# A minibinder against the IGFBP domain of CCN3

The starting design is a 76-residue minibinder that finds no well-defined seat on its target, the N-terminal IGFBP domain of CCN family member 3 (CCN3) from Xenopus laevis. All structures and binding outcomes here are computed predictions, not measurements.

Target sequence: QKCPSQCDQCPEEPPSCAPSVLLILDGCGCCPVCARQEGESCSHLNPCQEDKGLYCEFNADPRMETGTCMAL

Starting binder: GIPVYMQAELDEEGNLKIGGRPLKKEYTVKLSKEPGRHEITFEVEDNNKKYRVTIKYLVLKGITFYRIFIEEIEEN

Backbone model:
């Protein structure tokens, strides 16, 4: 999905995340979102918590818009 | 595809140390503490390849939220 040219559509308040979940910027670097953890689904709008060594793996199906947070 | 894994640590002075796959070196970038949205882009040569690193960050109520993007670039 295309990223907006301006980041002016974010909620006024950042979302509340579970205690072990870090608040990070989404895949466009625009809005704060709760980072996805290992084994959870992820997407362009809901990225994995990368500072834990996680990345969003879409496997062999490029048509999927969601993947799974995998550890390196 | 090849996984991209960026490790980063931000200190209280605004120094962001970045590293991890695909990079073999660590880089330190000073982030602004000015409230609002920021973007920094720079190029590095690492692991015999050239990469473009982009850091988008938001300073909100004294907290910095960031996301690092990296892409391999061709020299042609």
């Amino acid at each position: 999905q295309k990223c907006p040219s301006q980041c002016d559509q974010c909620p006024e308040e950042p979302p509340s995340c579970a205690p072990s979940v870090l608040l990070i910027l989404d895949g466009c670097g625009c809005c704060p979102v709760c980072a996805r953890q290992e084994g959870e689904s992820c997407s362009h709008l809901n990225p994995c918590q990368e500072d834990k060594g996680l990345y969003c793996e879409f496997n062999a199906d490029p048509r999927m818009e969601t993947g799974t947070c995998m550890a390196l | 595809g090849i996984p991209v894994y960026m490790q980063a640590e931000l200190d209280e002075e605004g120094n962001l140390k970045i590293g991890g796959r695909p990079l073999k070196k660590e880089y330190t970038v000073k982030l602004s503490k000015e409230p609002g949205r920021h973007e920094i882009t720079f190029e590095v040569e690492d692991n015999n390849k050239k990469y473009r690193v982009t850091i988008k960050y938001l300073v909100l109520k004294g907290i910095t939220f960031y996301r690092i993007f990296i892409e391999e670039i061709e020299e042609n």

Each round alters the parent sequence, meaning the best design so far, and is judged against it. Residues belong to the binder unless assigned to the target.

## The binder's loops and strands

Round 1 makes Y5->E in a loop and R67->I in strand 6, neither of which has reliable contacts beforehand. The variant is predicted to bind more weakly and is dropped. It also lacks a settled position, so contacts cannot explain the loss.

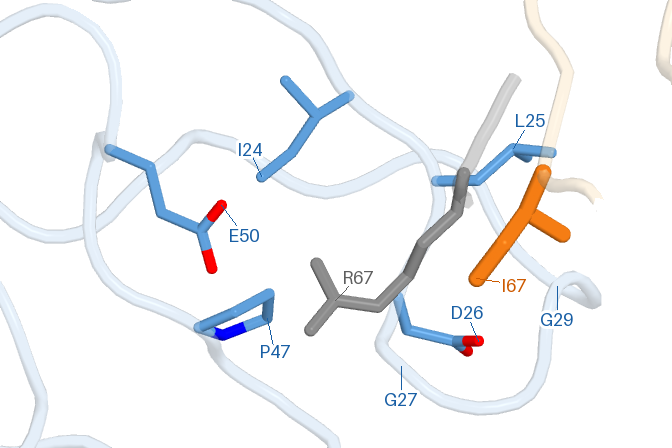
R67->I near target L25, D26 and E50, with the old side chain in gray, the new one in orange and target residues in blue. In every panel, a dashed line is a polar contact in that particular model; the discussion ignores those that don't recur across predictions.

Round 2 pairs R37->L in strand 4 with R67->Y, again without known partners. These changes are predicted to diminish binding, and the parent sequence stands. The placement remains too uncertain to suggest a cause.

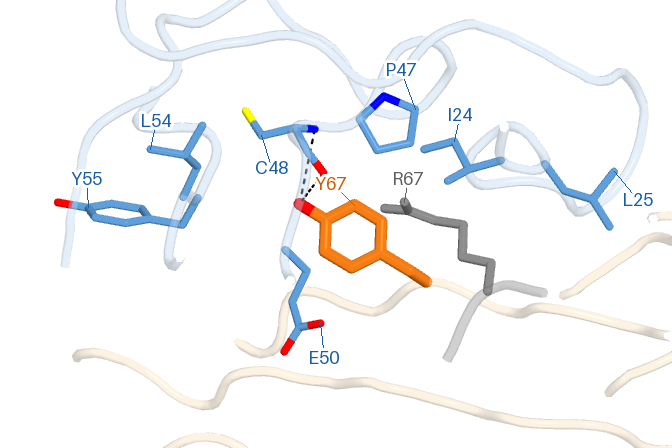
R67->Y with target I24, L25, P47 and Y55.

Round 3 combines E9->R in strand 1 with the loop changes L31->I and I63->E, still on the unplaced starting design. The result is predicted to bind slightly more tightly and becomes the parent sequence. The binder now takes up a definite position, yet none of the new residues touches the target consistently, leaving the source of the gain unclear.

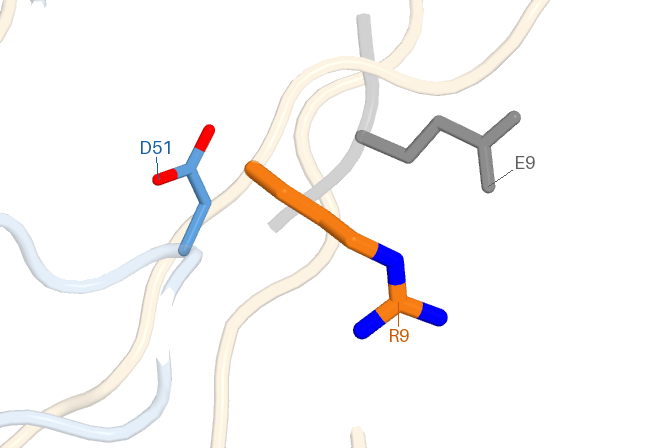
E9->R with target D51.

## Around the target's L23 to C30 segment

Round 4 makes two loop changes, Y5->F and F65->P. Y5 rests against target L72, while F65 covers target P14, L23, L25 and P32. The pair is predicted to boost binding greatly, and both are carried forward.

F5 keeps target L72 and adds target E50, and P65 lies along the hydrophobic target strand of L23, I24 and L25. Elsewhere, E63 meets target L23, and R67 and F69 reach target G29, although K61 loses a salt bridge to target E13. Proline's compact ring and restricted backbone may let the loop fit closely against the strand, but its share cannot be separated from that of F5.

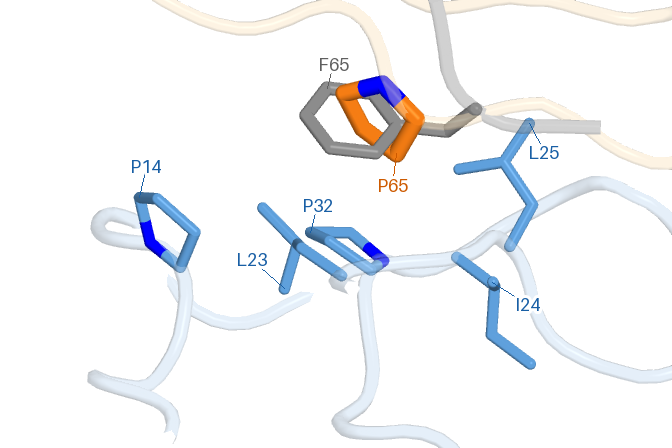
F65->P with target P14, L23, I24, L25 and P32.

Round 5 tries K56->I in strand 5 and R67->Q. K56 hydrogen-bonds to the backbone of target C28 and touches target G29. R67 lies against target G27, G29 and P47 and forms a salt bridge with target E50. Predicted binding is about the same, so the parent sequence stays. Both new residues touch target L25 and G29, and Q67 hydrogen-bonds to the backbone of target L25 and D26. These contacts may offset the polar ones given up.

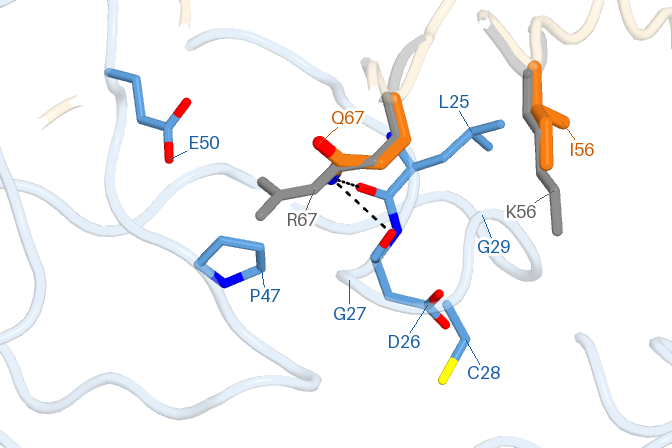
R67->Q and K56->I with target L25 through G29, P47 and E50.

Round 6 introduces R67->Y and F69->I. R67 has the partners just described, and its strand neighbor F69 lies over target G27, C28 and G29. The variant is predicted, with some doubt, to bind more weakly and is set aside. Y67 touches target L25, D26 and G27 but makes no salt bridge, and I69 has no lasting contact. Glycines leave the backbone exposed, and a flat ring may cover such a surface better than branched isoleucine does.

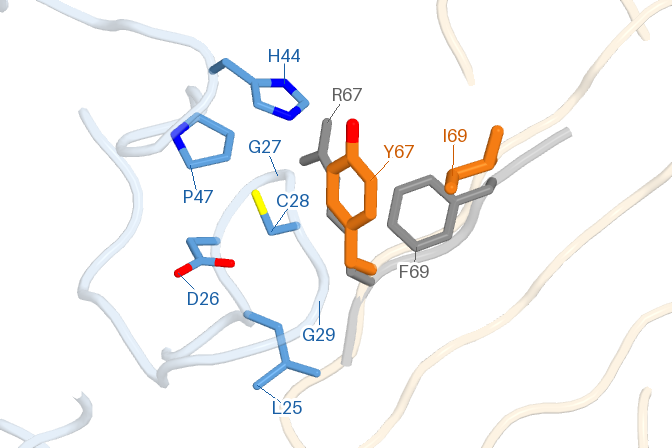
R67->Y and F69->I with target L25 through G29, H44 and P47.

Round 7 brings together P3->W, R37->Y and P65->I. P3 touches target Y55, R37 leans on target C7 and hydrogen-bonds to the backbone of target C30, and P65 sits on target L23 through L25. The combination is predicted to diminish binding sharply and is discarded. The binder no longer has a dependable placement. Losing proline's constraint at position 65 is a plausible cause, though either other change could contribute.

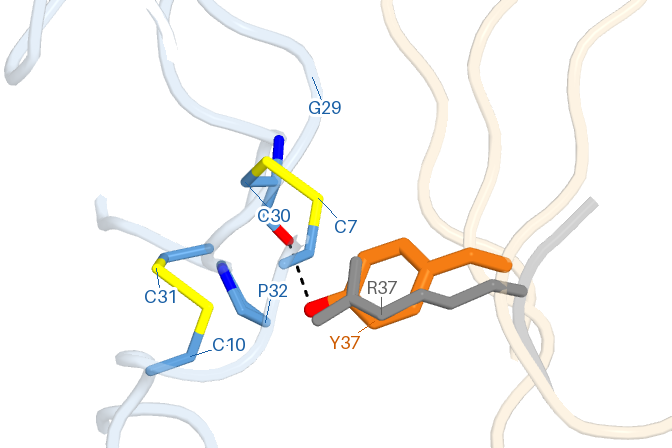
R37->Y with target C7, C10, C30 and P32.

## Across the binder's sheet and adjoining loops

Round 8 makes A8->S in strand 1 and K25->R in a loop. A8 only grazes target D51, and K25 has no regular partner. This design is predicted to bind more tightly and becomes the parent sequence. S8 and R25 engage the target no more than their predecessors did, while target L25 gains contact with R67 and loses it with L58. The contacts offer no clear explanation.

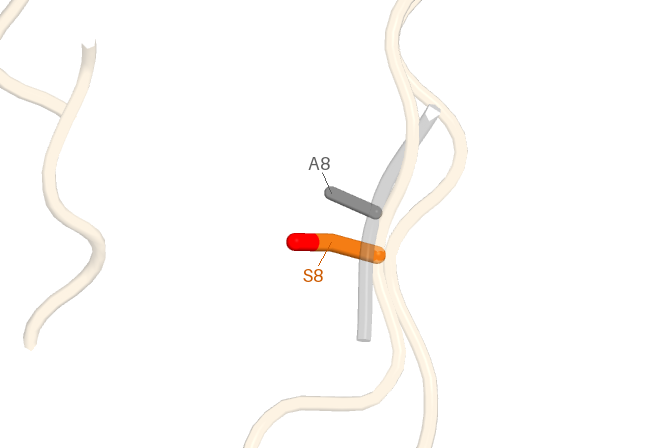
A8->S, with no target residue close enough to be drawn.

Round 9 replaces two tyrosines through Y57->L and Y66->M. Y57 brushes target L25, and Y66 forms a backbone-to-backbone hydrogen bond with the same residue. The changes are predicted to leave binding much as it is and are not kept. L57 retains the faint contact and M66 the hydrogen bond, probably because a main-chain bond has no need of the aromatic ring.

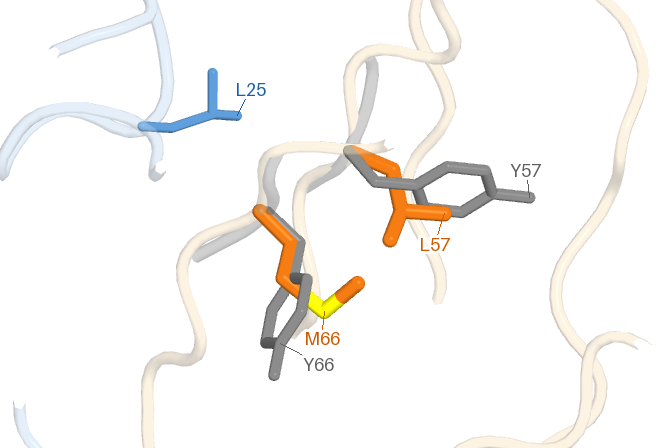
Y66->M and Y57->L with target L25.

Round 10 couples R37->S with Y66->M, at positions that contact target C7 and C30 and the backbone of target L25, respectively. Little difference in binding is predicted, and the parent sequence remains. M66 again preserves the backbone bond, whereas S37 loses touch with the target. The contacts of R37 therefore seem to contribute little, however useful they look.

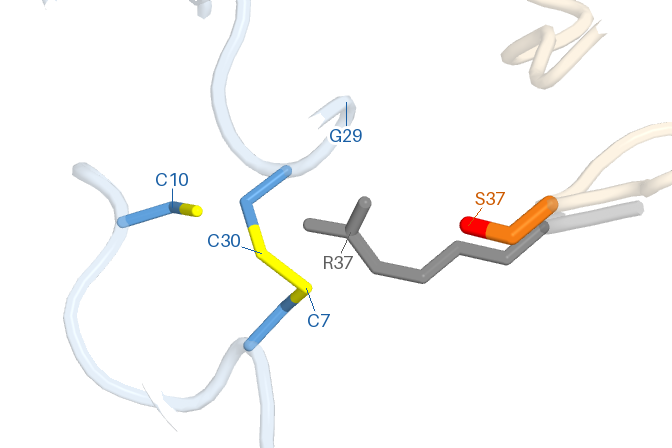
R37->S with target C7, C10, G29 and C30.

## Near the target's E50 and D51

Round 11 makes the loop changes M6->V and N47->D. M6 skims target E50 and D51, and N47 has no persistent contact. The pair is tentatively predicted to diminish binding and is left behind. The new residues are just as peripheral, but F69 comes away from target G27, C28 and G29. That indirect loss may be the cost, in keeping with round 6.

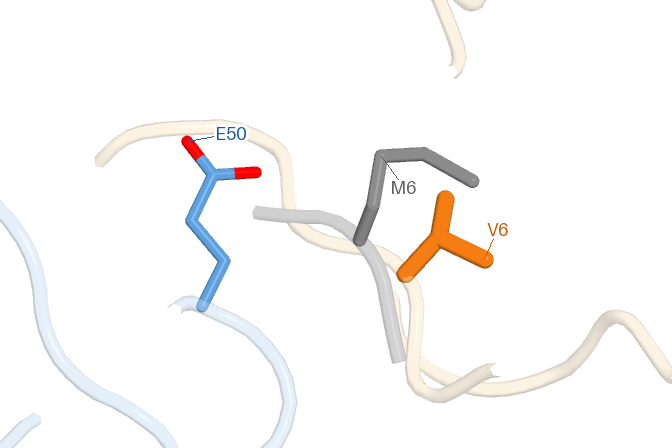
M6->V with target E50.

Round 12 tests G1->E and S8->Y. G1 has no stable partner, and S8 lightly touches target D51. The variant is predicted to bind more weakly and is not adopted. Y8 presses against target E50 and hydrogen-bonds to it, while E1 stays unengaged. However, R67 parts from target L25 and F69 from target G29, so accommodating the large ring may disturb strand 6. The added charge of E1 could also play a part.

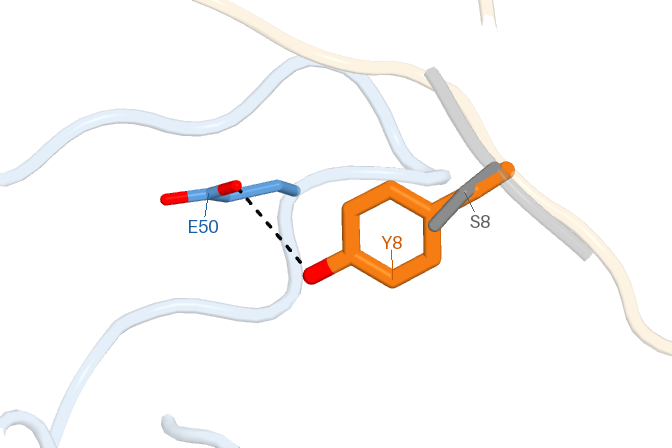
S8->Y with target E50.

## Along the target's hydrophobic strand

Round 13 joins E63->K to P65->W. E63 touches target L23, and P65 spans target L23, I24 and L25. The design is predicted to bind far more weakly, so the parent sequence is retained. No reliable arrangement of the complex survives. Tryptophan may be too bulky for the place proline occupies, although the charge reversal at position 63 is not excluded as a cause.

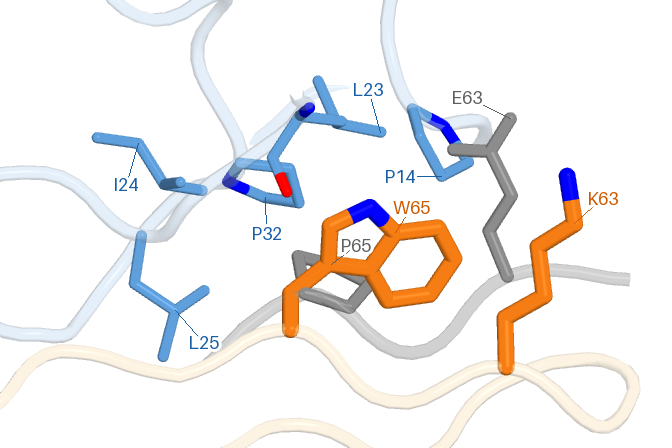
P65->W and E63->K with target P14, L23, I24, L25 and P32.

Round 14 makes G1->Q, R37->K and P65->W. G1 is unengaged, R37 contacts target C7 and C30, and P65 lies on the hydrophobic strand. Together they are predicted to diminish binding severely, and none is kept. The binder's position again becomes uncertain. Since position 37 tolerates even serine, and every replacement of P65 accompanies a large loss, the proline is the likeliest explanation.

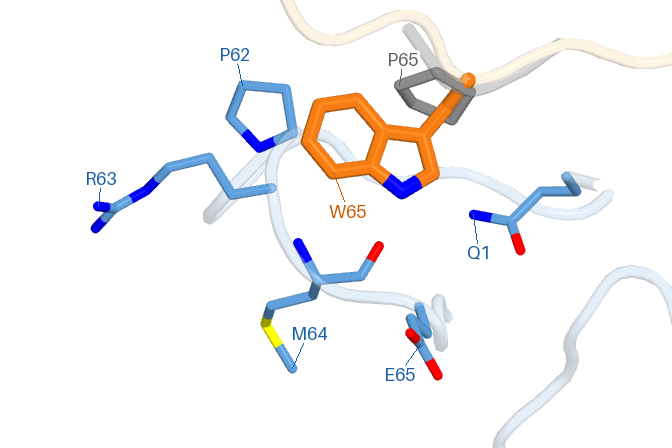
P65->W, with the old binder laid onto the new pose and target Q1 and P62 through E65 drawn.

Round 15 applies Y66->K and R67->N. Y66 bonds to the backbone of target L25, and R67 now rests on target L25, G27 and P47. The variant is predicted to bind about as tightly as the parent sequence, which stays in place. K66 keeps the main-chain bond, and N67 hydrogen-bonds to the backbone of target L25 and D26, as Q67 does in round 5. These bonds may compensate for F69 slipping off target C28 and G29.

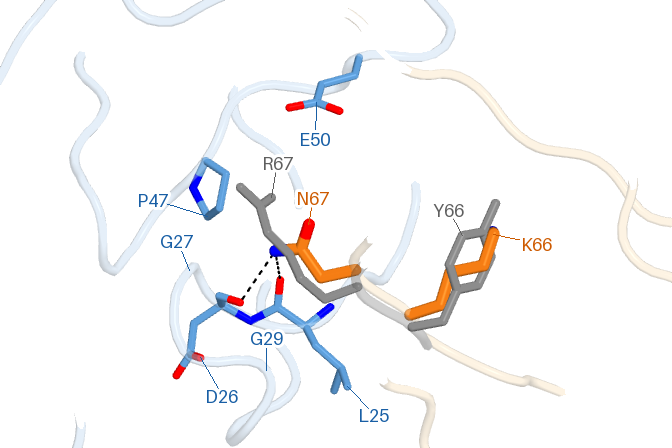
R67->N and Y66->K with target L25, D26, G27 and P47.

## The interface as a whole

The best design is that of round 8, carrying Y5->F, A8->S, E9->R, K25->R, L31->I, I63->E and F65->P. It is predicted to bind far more tightly than the starting design, with moderate confidence in the modelled interface.

Final binder: GIPVFMQSRLDEEGNLKIGGRPLKREYTVKISKEPGRHEITFEVEDNNKKYRVTIKYLVLKGETPYRIFIEEIEEN

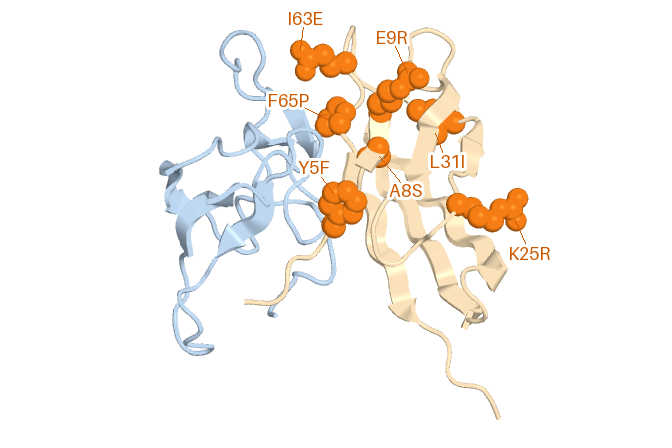
The final complex, with the target in pale blue, the binder in pale orange and side chains that differ from the start as orange spheres.

The predictions favor a binder that follows the target's L23 to L25 strand and covers the glycine-rich loop beyond it. Proline is the preferred residue at position 65, although it is never changed alone. Position 66 supplies a backbone hydrogen bond and accepts tyrosine, methionine or lysine. Position 67 suits arginine or an amide side chain, and position 69 appears to prefer a flat aromatic ring over target G27 to G29.

Around this center, nonpolar P3 and F5 cover the target's Y55 and L72 patch, while K56, L58, L60 and E63 meet target G29, P32, P14 and L23, respectively. R37 also reaches the target but seems dispensable.

The predictions argue most strongly against isoleucine or tryptophan at position 65. With less certainty, since these changes also come with others, they disfavor isoleucine or tyrosine at 67, a bulky ring at 8, and changes that lift F69 entirely off the target's loop.